User: The target is a DUF3846 domain-containing protein from Staphylococcaceae. Its site mixes aromatic rings, acidic side chains and exposed backbone, so an antibody Fv must cover greasy surface while satisfying the polar groups it buries.

Target: MSKFLVYEYLSKSLKEIEFNHELDFLSVAYRSIQCEWIEYATLTPTIDIIVDGEGALKENNYINTIYDKQLDRVQFLFGNLMFVGFENGKTVGLSEKQINYIKDNVIVDTIPIEVYKALK

Starting Fv: VH: QVQLVQSGAEVKKPGASVKVSCKAFGYDTTHFYIHWVRQAPGQGLEWVGWIIPYDGDTKYAQKFQGRVTMTRDTSISTAYMELSRLRSDDTAVYYCARQNRGFKYSGQFVWGQGTMVTVSS VL: DIQMTQSPSSVSASVGDRVTIACRASQDISSALNWYQQRPGKAPQLLIYAASYRKSGVPSRFSGSGSGTDFTLTINSLQPEDFATYYCQQDYSDPLTFGGGTKLEIK

Predicted starting complex, target first:
Amino acid sequence: MSKFLVYEYLSKSLKEIEFNHELDFLSVAYRSIQCEWIEYATLTPTIDIIVDGEGALKENNYINTIYDKQLDRVQFLFGNLMFVGFENGKTVGLSEKQINYIKDNVIVDTIPIEVYKALK
Amino acid sequence: QVQLVQSGAEVKKPGASVKVSCKAFGYDTTHFYIHWVRQAPGQGLEWVGWIIPYDGDTKYAQKFQGRVTMTRDTSISTAYMELSRLRSDDTAVYYCARQNRGFKYSGQFVWGQGTMVTVSS
Amino acid sequence: DIQMTQSPSSVSASVGDRVTIACRASQDISSALNWYQQRPGKAPQLLIYAASYRKSGVPSRFSGSGSGTDFTLTINSLQPEDFATYYCQQDYSDPLTFGGGTKLEIK
Repeated sequence: MSKFLVYEYLSKSLKEIEFNHELDFLSVAYRSIQCEWIEYATLTPTIDIIVDGEGALKENNYINTIYDKQLDRVQFLFGNLMFVGFENGKTVGLSEKQINYIKDNVIVDTIPIEVYKALK
Repeated sequence: QVQLVQSGAEVKKPGASVKVSCKAFGYDTTHFYIHWVRQAPGQGLEWVGWIIPYDGDTKYAQKFQGRVTMTRDTSISTAYMELSRLRSDDTAVYYCARQNRGFKYSGQFVWGQGTMVTVSS
Repeated sequence: DIQMTQSPSSVSASVGDRVTIACRASQDISSALNWYQQRPGKAPQLLIYAASYRKSGVPSRFSGSGSGTDFTLTINSLQPEDFATYYCQQDYSDPLTFGGGTKLEIK
């Protein structure tokens, strides 16, 4: 069993999910993110964010802001997000230390697209 | 939308070397595999090896061990495959392919347009 | 190494026909099987990954099935643009290996 964190943008909630290794990972990711193709964004050297790989091509009323307070870095990503570990070239479950890092240092919020455009 | 763009066609003599480049556009991460696969005229697809841009780790098919070197320059999102001591039967289209990561196995591959390498005496 | 045996090597068919292409792995590869379409002079294009998942934008007339050692690609109601060569490929373990290809020709 491995753990991931999923941010659901409609509810603005970050929740833990457990991944049963008997299940197909891509199926779980597609269901959680609600997409048909995934891509990766880097949060830290050991934590990636899985996103809808086609999210920027869709009509979006909202965009997520992902602010890492420790690194003083902001990202803008569409749709639901899945936080995963990265180790030795592989996607892995999040350790308790990584979960605590995200909960303590990463602020995820969802703003209307028109607010985002005004910041540009 | 990840896109891979490869360097142009090459014509080489036997015994020479060739270096093919593969530049990635789209999501800016190094956490995936870049595979190299070749296809001789009228033939099927043959795996040459992979590189992981994150740390430069590589694995080569046994057939190419000692003749192939894969490298990368992460500052320009580019991977390279160099094949030395070329023979006429190395004439092929060489493709790079990016494999997105899954937990066990992942079928998410994106291919470059291919680079024709012709080795003629 | 995992050998991929693909059949038939070629098939002649008409627009509107249903075609089935088989791929067999020399060992159990679970669902780690991809299908590609390749037109002459072009790179292979992914159709199906993980045995049965269509890549976004691939028409629903393409479907994949199977697990373990035996896999199929089915094309329902062939269209003119479907005449190409099809390859299966396993990504269960290195080296990645491909089937020999199936050339689909217009009758």

How should I read the variants?

Model: Every structure and outcome here is predicted, and none is measured. Numbering is sequential along each chain, without an antibody scheme. VH and VL mark binder residues, and each variant is compared with the parent sequence, the best design so far.

User: VH Thr29 touches target Tyr40 and hydrogen-bonds to Thr42. What is the predicted binding consequence of Thr29→Leu?

Model: Decline, probably. Leucine's contacts are uncertain, but it lacks the hydroxyl that presumably secures Thr42.

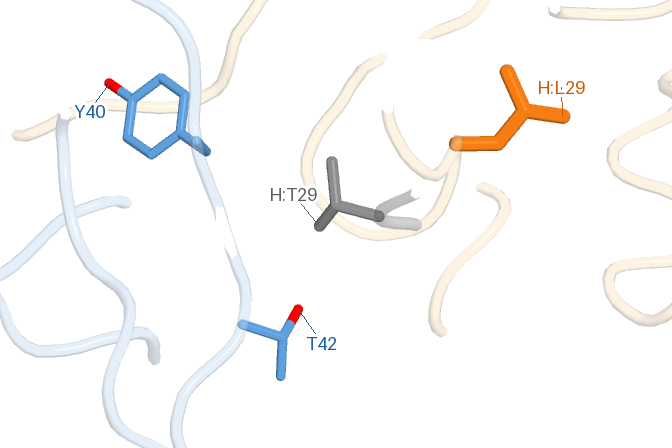
VH Thr29→Leu is laid onto the parent's pose near target Tyr40 and Thr42, with the old side chain gray, the new orange and the target blue. Here and below, any dashes link polar atoms that lie close in one sampled model; the text goes by what most predictions agree on, which may be fewer bonds.

User: VH His31 hydrogen-bonds to target Asp48 and rests against Phe86. Does His31→Ile do anything to predicted binding?

Model: Yes, it is predicted to weaken it. No reliable geometry emerges, though isoleucine offers nothing polar to Asp48, a plausible cost.

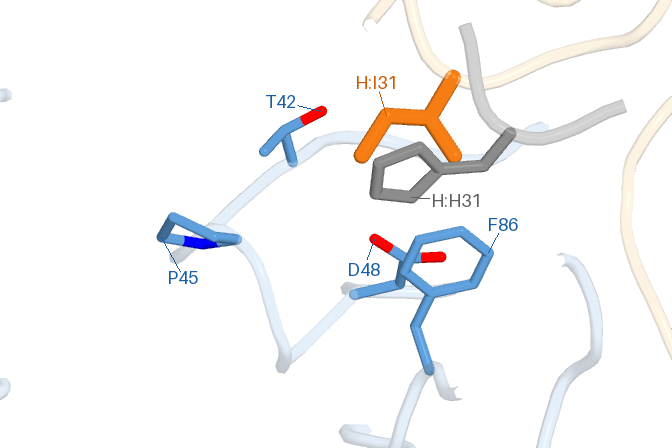
VH His31→Ile is shown with target Thr42, Pro45, Asp48 and Phe86.

User: VL Lys55 lies against target Trp37. Imagine changing only Lys55→Asp. How would the modelled affinity compare?

Model: It is predicted to be lower, with the placement unresolved. Lysine's long hydrocarbon stem can cover an indole ring, which a short carboxylate probably cannot.

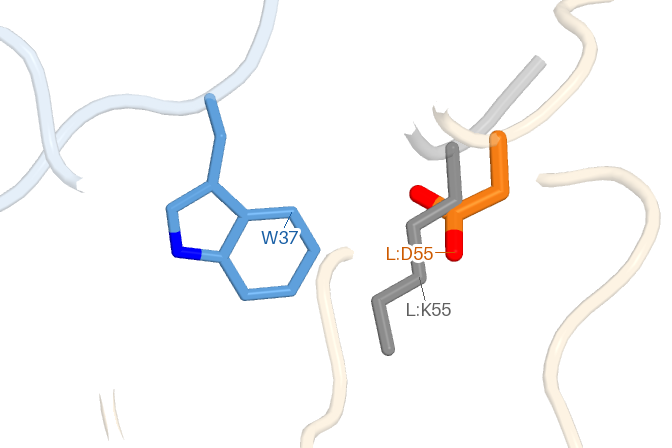
VL Lys55→Asp is shown beside target Trp37.

User: VH Arg98 forms a salt bridge with target Glu39. Is the Fv expected to bind worse after Arg98→Asn?

Model: Yes, computed binding is worse. The new contacts are unclear, but short, neutral asparagine cannot keep the charge pair, which likely explains it.

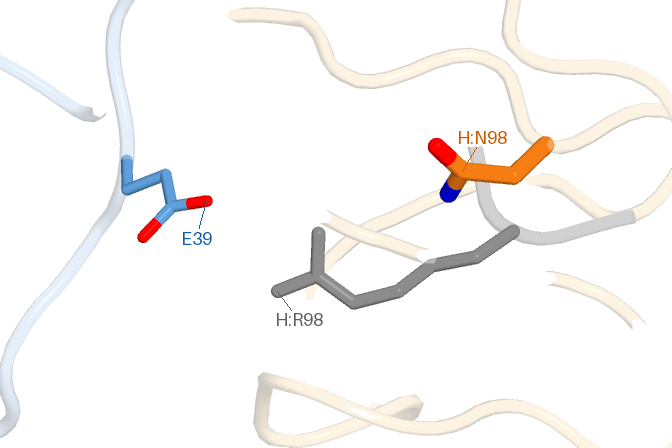
VH Arg98→Asn is shown beside target Glu39.

User: VH Phe103 nestles among target Ser2, Phe4, Phe19, His21, Phe25, Thr91 and Val92. Is the binder improved by Phe103→Ser?

Model: It appears not; predicted binding worsens. Serine cannot be placed reliably, and would presumably leave this aromatic pocket mostly empty.

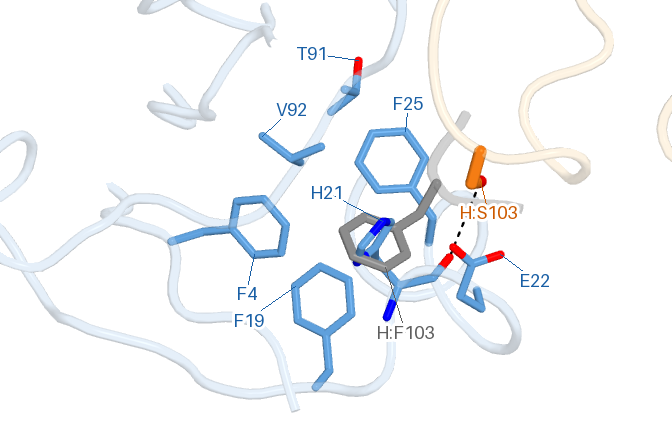
VH Phe103→Ser is shown among target Phe4, Phe19, His21, Phe25, Thr91 and Val92.

User: VH Gln108 touches target Trp37 and hydrogen-bonds to Tyr30 and the Ile38 backbone. Is Gln108→Val likely to strengthen binding?

Model: No, it is expected to weaken it. The structure is uncertain, but valine lacks both the reach and the amide that seem to link those partners.

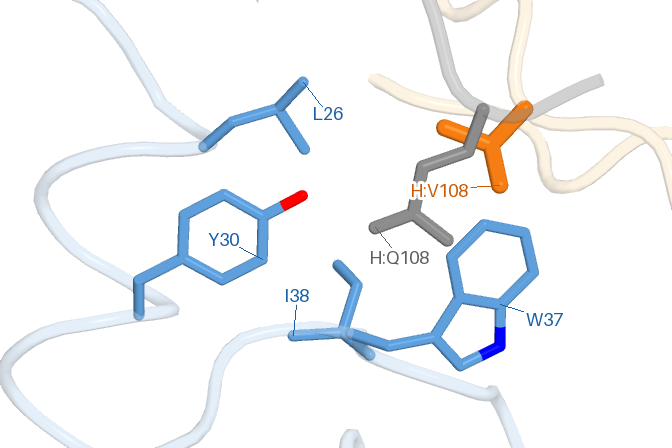
VH Gln108→Val is shown with target Leu26, Tyr30, Trp37 and Ile38.

User: VL Tyr53 hydrogen-bonds to target Ser27 and leans on Tyr30. What verdict describes the predicted effect of Tyr53→Lys?

Model: Decline. Where lysine settles is unclear; a flexible, charged chain is probably a poor substitute for a flat ring against this helix.

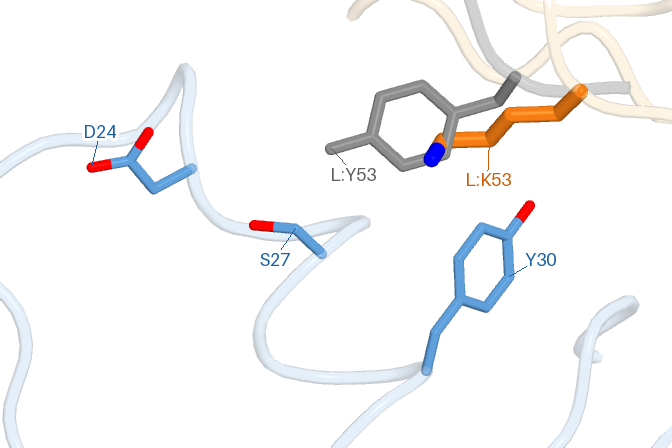
VL Tyr53→Lys is shown with target Asp24, Ser27 and Tyr30.

User: VH Phe109 only grazes target Trp37. Does Phe109→Leu affect modelled binding at all?

Model: Yes, modelled binding weakens, and no dependable arrangement emerges. The contacts do not explain this, although the ring might support its own loop, CDR-H3.

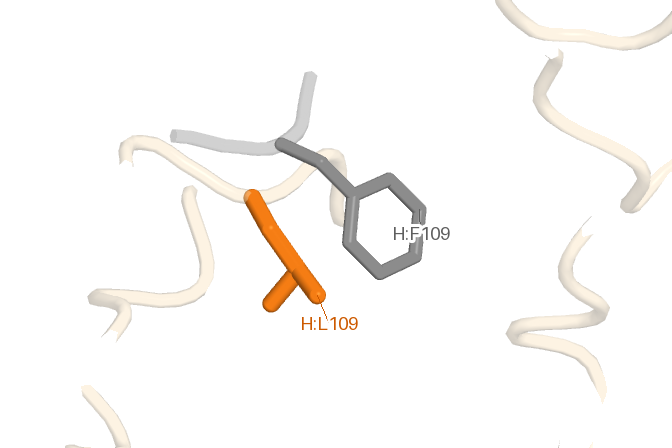
VH Phe109→Leu is shown with no target residue near enough to draw.

User: Return to VH Phe103, in the pocket lined by target Phe4, Phe19 and Phe25. With only Phe103→Val, how would predicted affinity compare?

Model: It is computed to be lower than the parent's, and valine's position is uncertain. Since both serine and valine lose, the pocket seems to need bulk or aromaticity as well as greasiness.

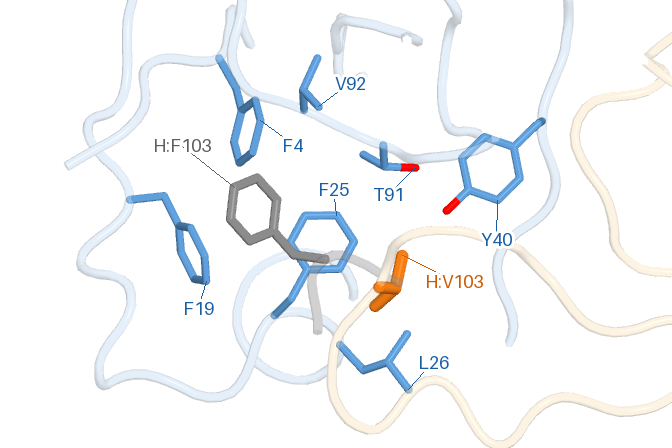
VH Phe103→Val is laid onto the parent's pose among target Phe4, Phe19, Phe25, Thr91 and Val92.

User: VH Asn100 hydrogen-bonds to target Glu39 and the Ile38 backbone. Is the Fv predicted to be a worse binder after Asn100→Tyr?

Model: No, it is predicted to bind far better, and this becomes the parent sequence. Tyrosine contacts target Phe25, Tyr40 and Thr91, hydrogen-bonding to the latter two. The Fv shifts: VH His31 gains target Tyr40 and VH Tyr54 gains Asn88 and Gly89, while VH Tyr27 loses Val51 and Asp52, and VH Thr29 its bond to Thr42. The ring probably covers surface that asparagine leaves bare, though the shift may contribute.

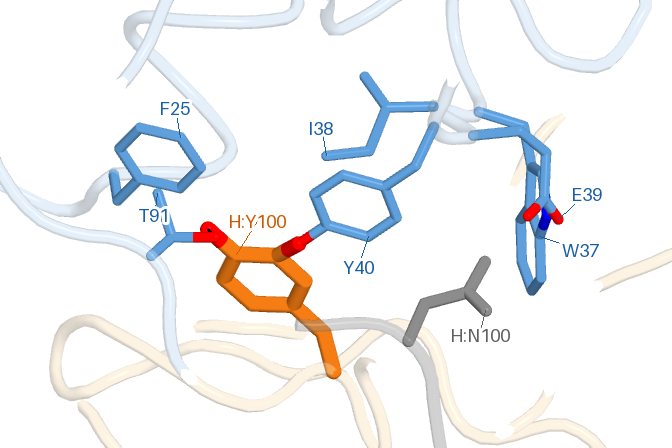
VH Asn100→Tyr is shown with target Phe25, Ile38, Glu39, Tyr40 and Thr91.

User: VH Gly102 just brushes target Lys90 and Thr91. Is the binder improved by Gly102→Ala?

Model: It appears so, by a large predicted margin, and the mutation is kept. Alanine fits against target Phe25 and Thr91. Target Tyr40 gains VH Asp28 but loses its packing with VH Tyr100, and VH Arg101 loses a bond to target Gly89. The methyl likely fills a small gap and may stiffen the loop.

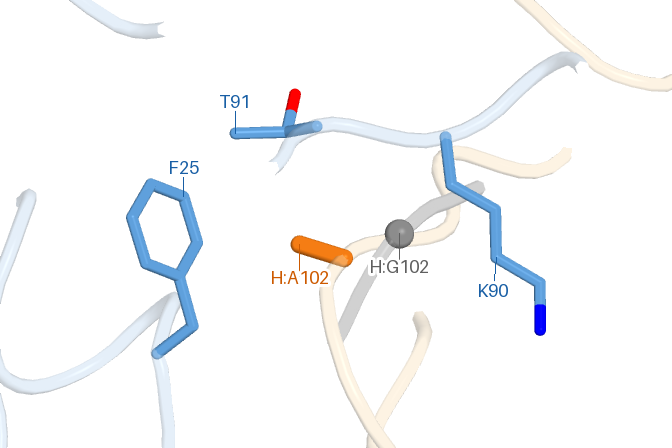
VH Gly102→Ala is shown with target Phe25, Lys90 and Thr91.

User: VH His31 now touches target Tyr40 and Phe86, hydrogen-bonding to Asp48 and, through its own backbone, Tyr40. Is His31→Gln likely to strengthen binding?

Model: No, predicted binding is far weaker, with no trustworthy geometry. Greasy isoleucine and polar glutamine both lose, suggesting that this spot favors a ring and a hydrogen bond together.

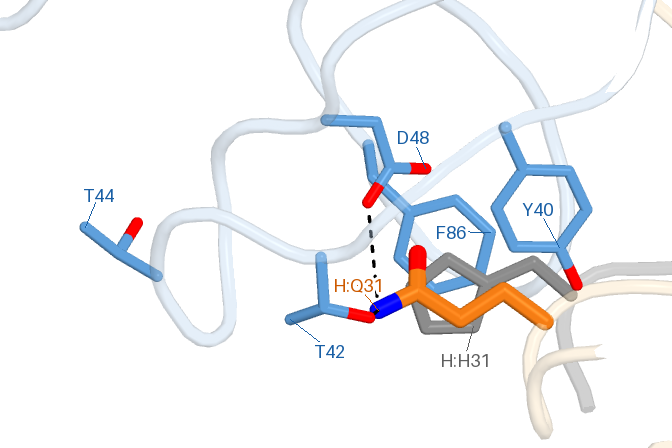
VH His31→Gln is shown with target Tyr40, Thr42, Asp48 and Phe86.

User: VH Lys104 makes a salt bridge with target Glu22. What is predicted for Lys104→Asp?

Model: Improvement. It joins the parent sequence. Aspartate gives up the bridge and sits near the like charge of target Asp24, yet hydrogen-bonds to the Phe25 backbone. Phe25 begins a helix, where free backbone NH groups welcome a carboxylate, which may outweigh the repulsion. Elsewhere, VH Tyr27 trades target Gly53 for Ala41 and Leu77, and VH Asp28 trades target Tyr40 for a backbone bond with Thr42.

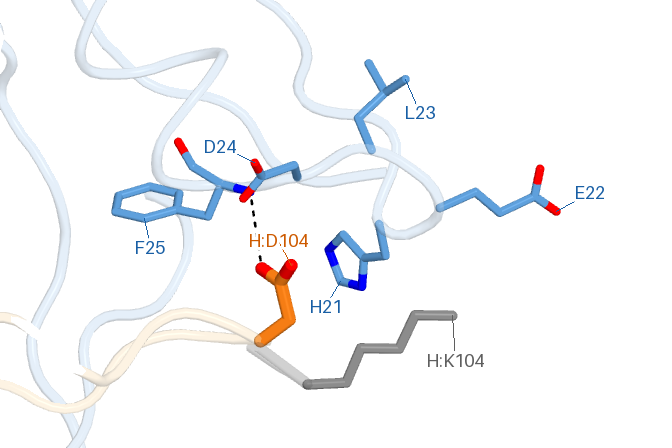
VH Lys104→Asp is shown with target Glu22, Asp24 and Phe25.

User: VH Ala102 sits against target Phe25 and Thr91. Does Ala102→Leu change predicted binding?

Model: Yes, it is predicted to weaken it greatly. Leucine keeps target Phe25 but reaches Leu26 and Tyr40 instead of Thr91. VH Phe103 gains a backbone bond with target Thr91, while VH Asp104 loses its bond to Phe25. The gap probably suits a methyl, with anything this bulky displacing the loop.

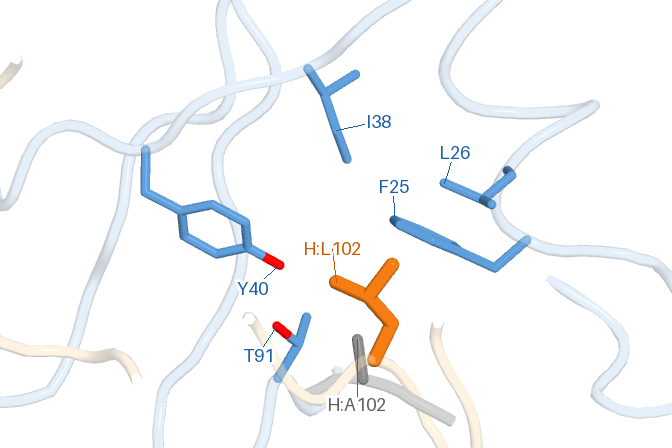
VH Ala102→Leu is shown with target Phe25, Leu26, Tyr40 and Thr91.

User: VH Tyr27 lies across target Glu39, Ala41, Val51 and Leu77. Imagine a version differing only by Tyr27→Lys. How would its modelled affinity compare?

Model: Far lower affinity is predicted. Lysine's contacts cannot be assigned, but a charge likely suits this mostly nonpolar patch poorly, even with Glu39 nearby.

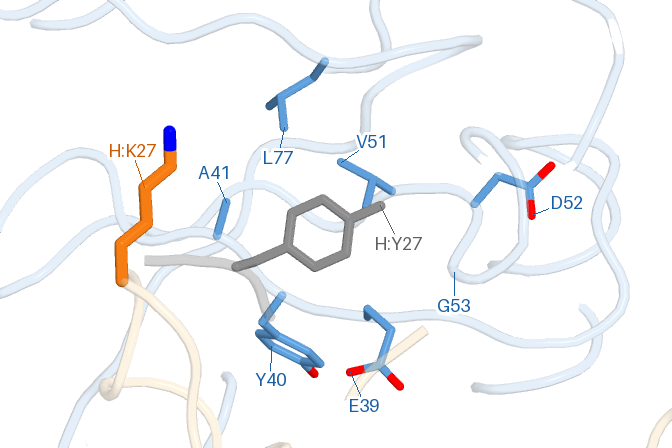
VH Tyr27→Lys is laid onto the parent's pose near target Glu39, Ala41, Val51 and Leu77.

User: VH Asp104 bonds to the target's Phe25 backbone, close to Asp24. Is predicted binding worse after Asp104→Tyr?

Model: Yes, it is computed to be worse. Tyrosine finds no lasting contact, VH Tyr105 loses target Phe25, and VH His31 loses target Thr42. With lysine and tyrosine both trailing aspartate, the backbone bond seems worth the nearby like charge.

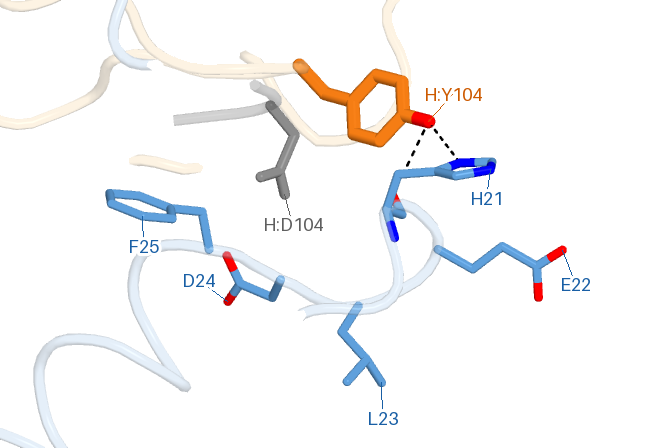
VH Asp104→Tyr is shown with target Glu22, Asp24 and Phe25.

User: Which design ranks highest overall?

Model: The one carrying VH Asn100→Tyr, Gly102→Ala and Lys104→Asp, all in CDR-H3. It is predicted to bind far better than the start, with a confidently modelled interface.

Its sequence: VH: QVQLVQSGAEVKKPGASVKVSCKAFGYDTTHFYIHWVRQAPGQGLEWVGWIIPYDGDTKYAQKFQGRVTMTRDTSISTAYMELSRLRSDDTAVYYCARQYRAFDYSGQFVWGQGTMVTVSS VL: DIQMTQSPSSVSASVGDRVTIACRASQDISSALNWYQQRPGKAPQLLIYAASYRKSGVPSRFSGSGSGTDFTLTINSLQPEDFATYYCQQDYSDPLTFGGGTKLEIK

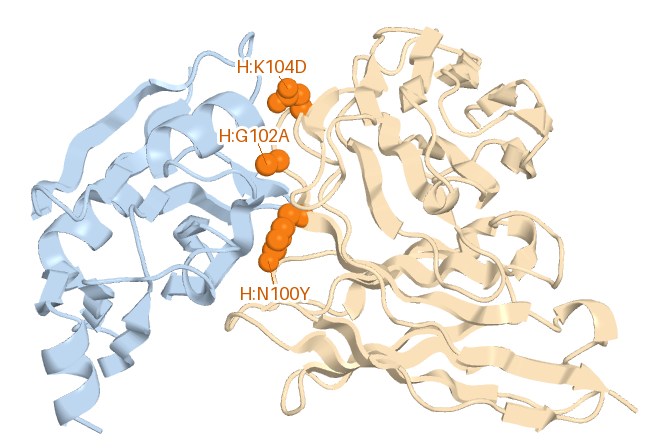
The final complex is shown with the target pale blue, the binder pale orange and the changed side chains as orange spheres.

User: What does this target want from a binder?

Model: The predictions favor a CDR-H3 fitted closely around target Phe25, Tyr40 and Thr91: a hydrogen-bonding ring at VH 100, a methyl at 102, phenylalanine in the pocket at 103 and a short hydrogen-bond acceptor at 104.

Around that core, they favor VH Arg98 paired with target Glu39, VH His31 with Asp48, VH Gln108 with Tyr30 and Ile38, and probably VH Thr29 with Thr42. They also prefer rings at VH 27, VH 109 and VL 53, and VL Lys55 along target Trp37.

They argue against shrinking the pocket residue, crowding VH 102, swapping those polar partners for aliphatic groups, or replacing the tyrosines at VH 27 and VL 53 with lysine.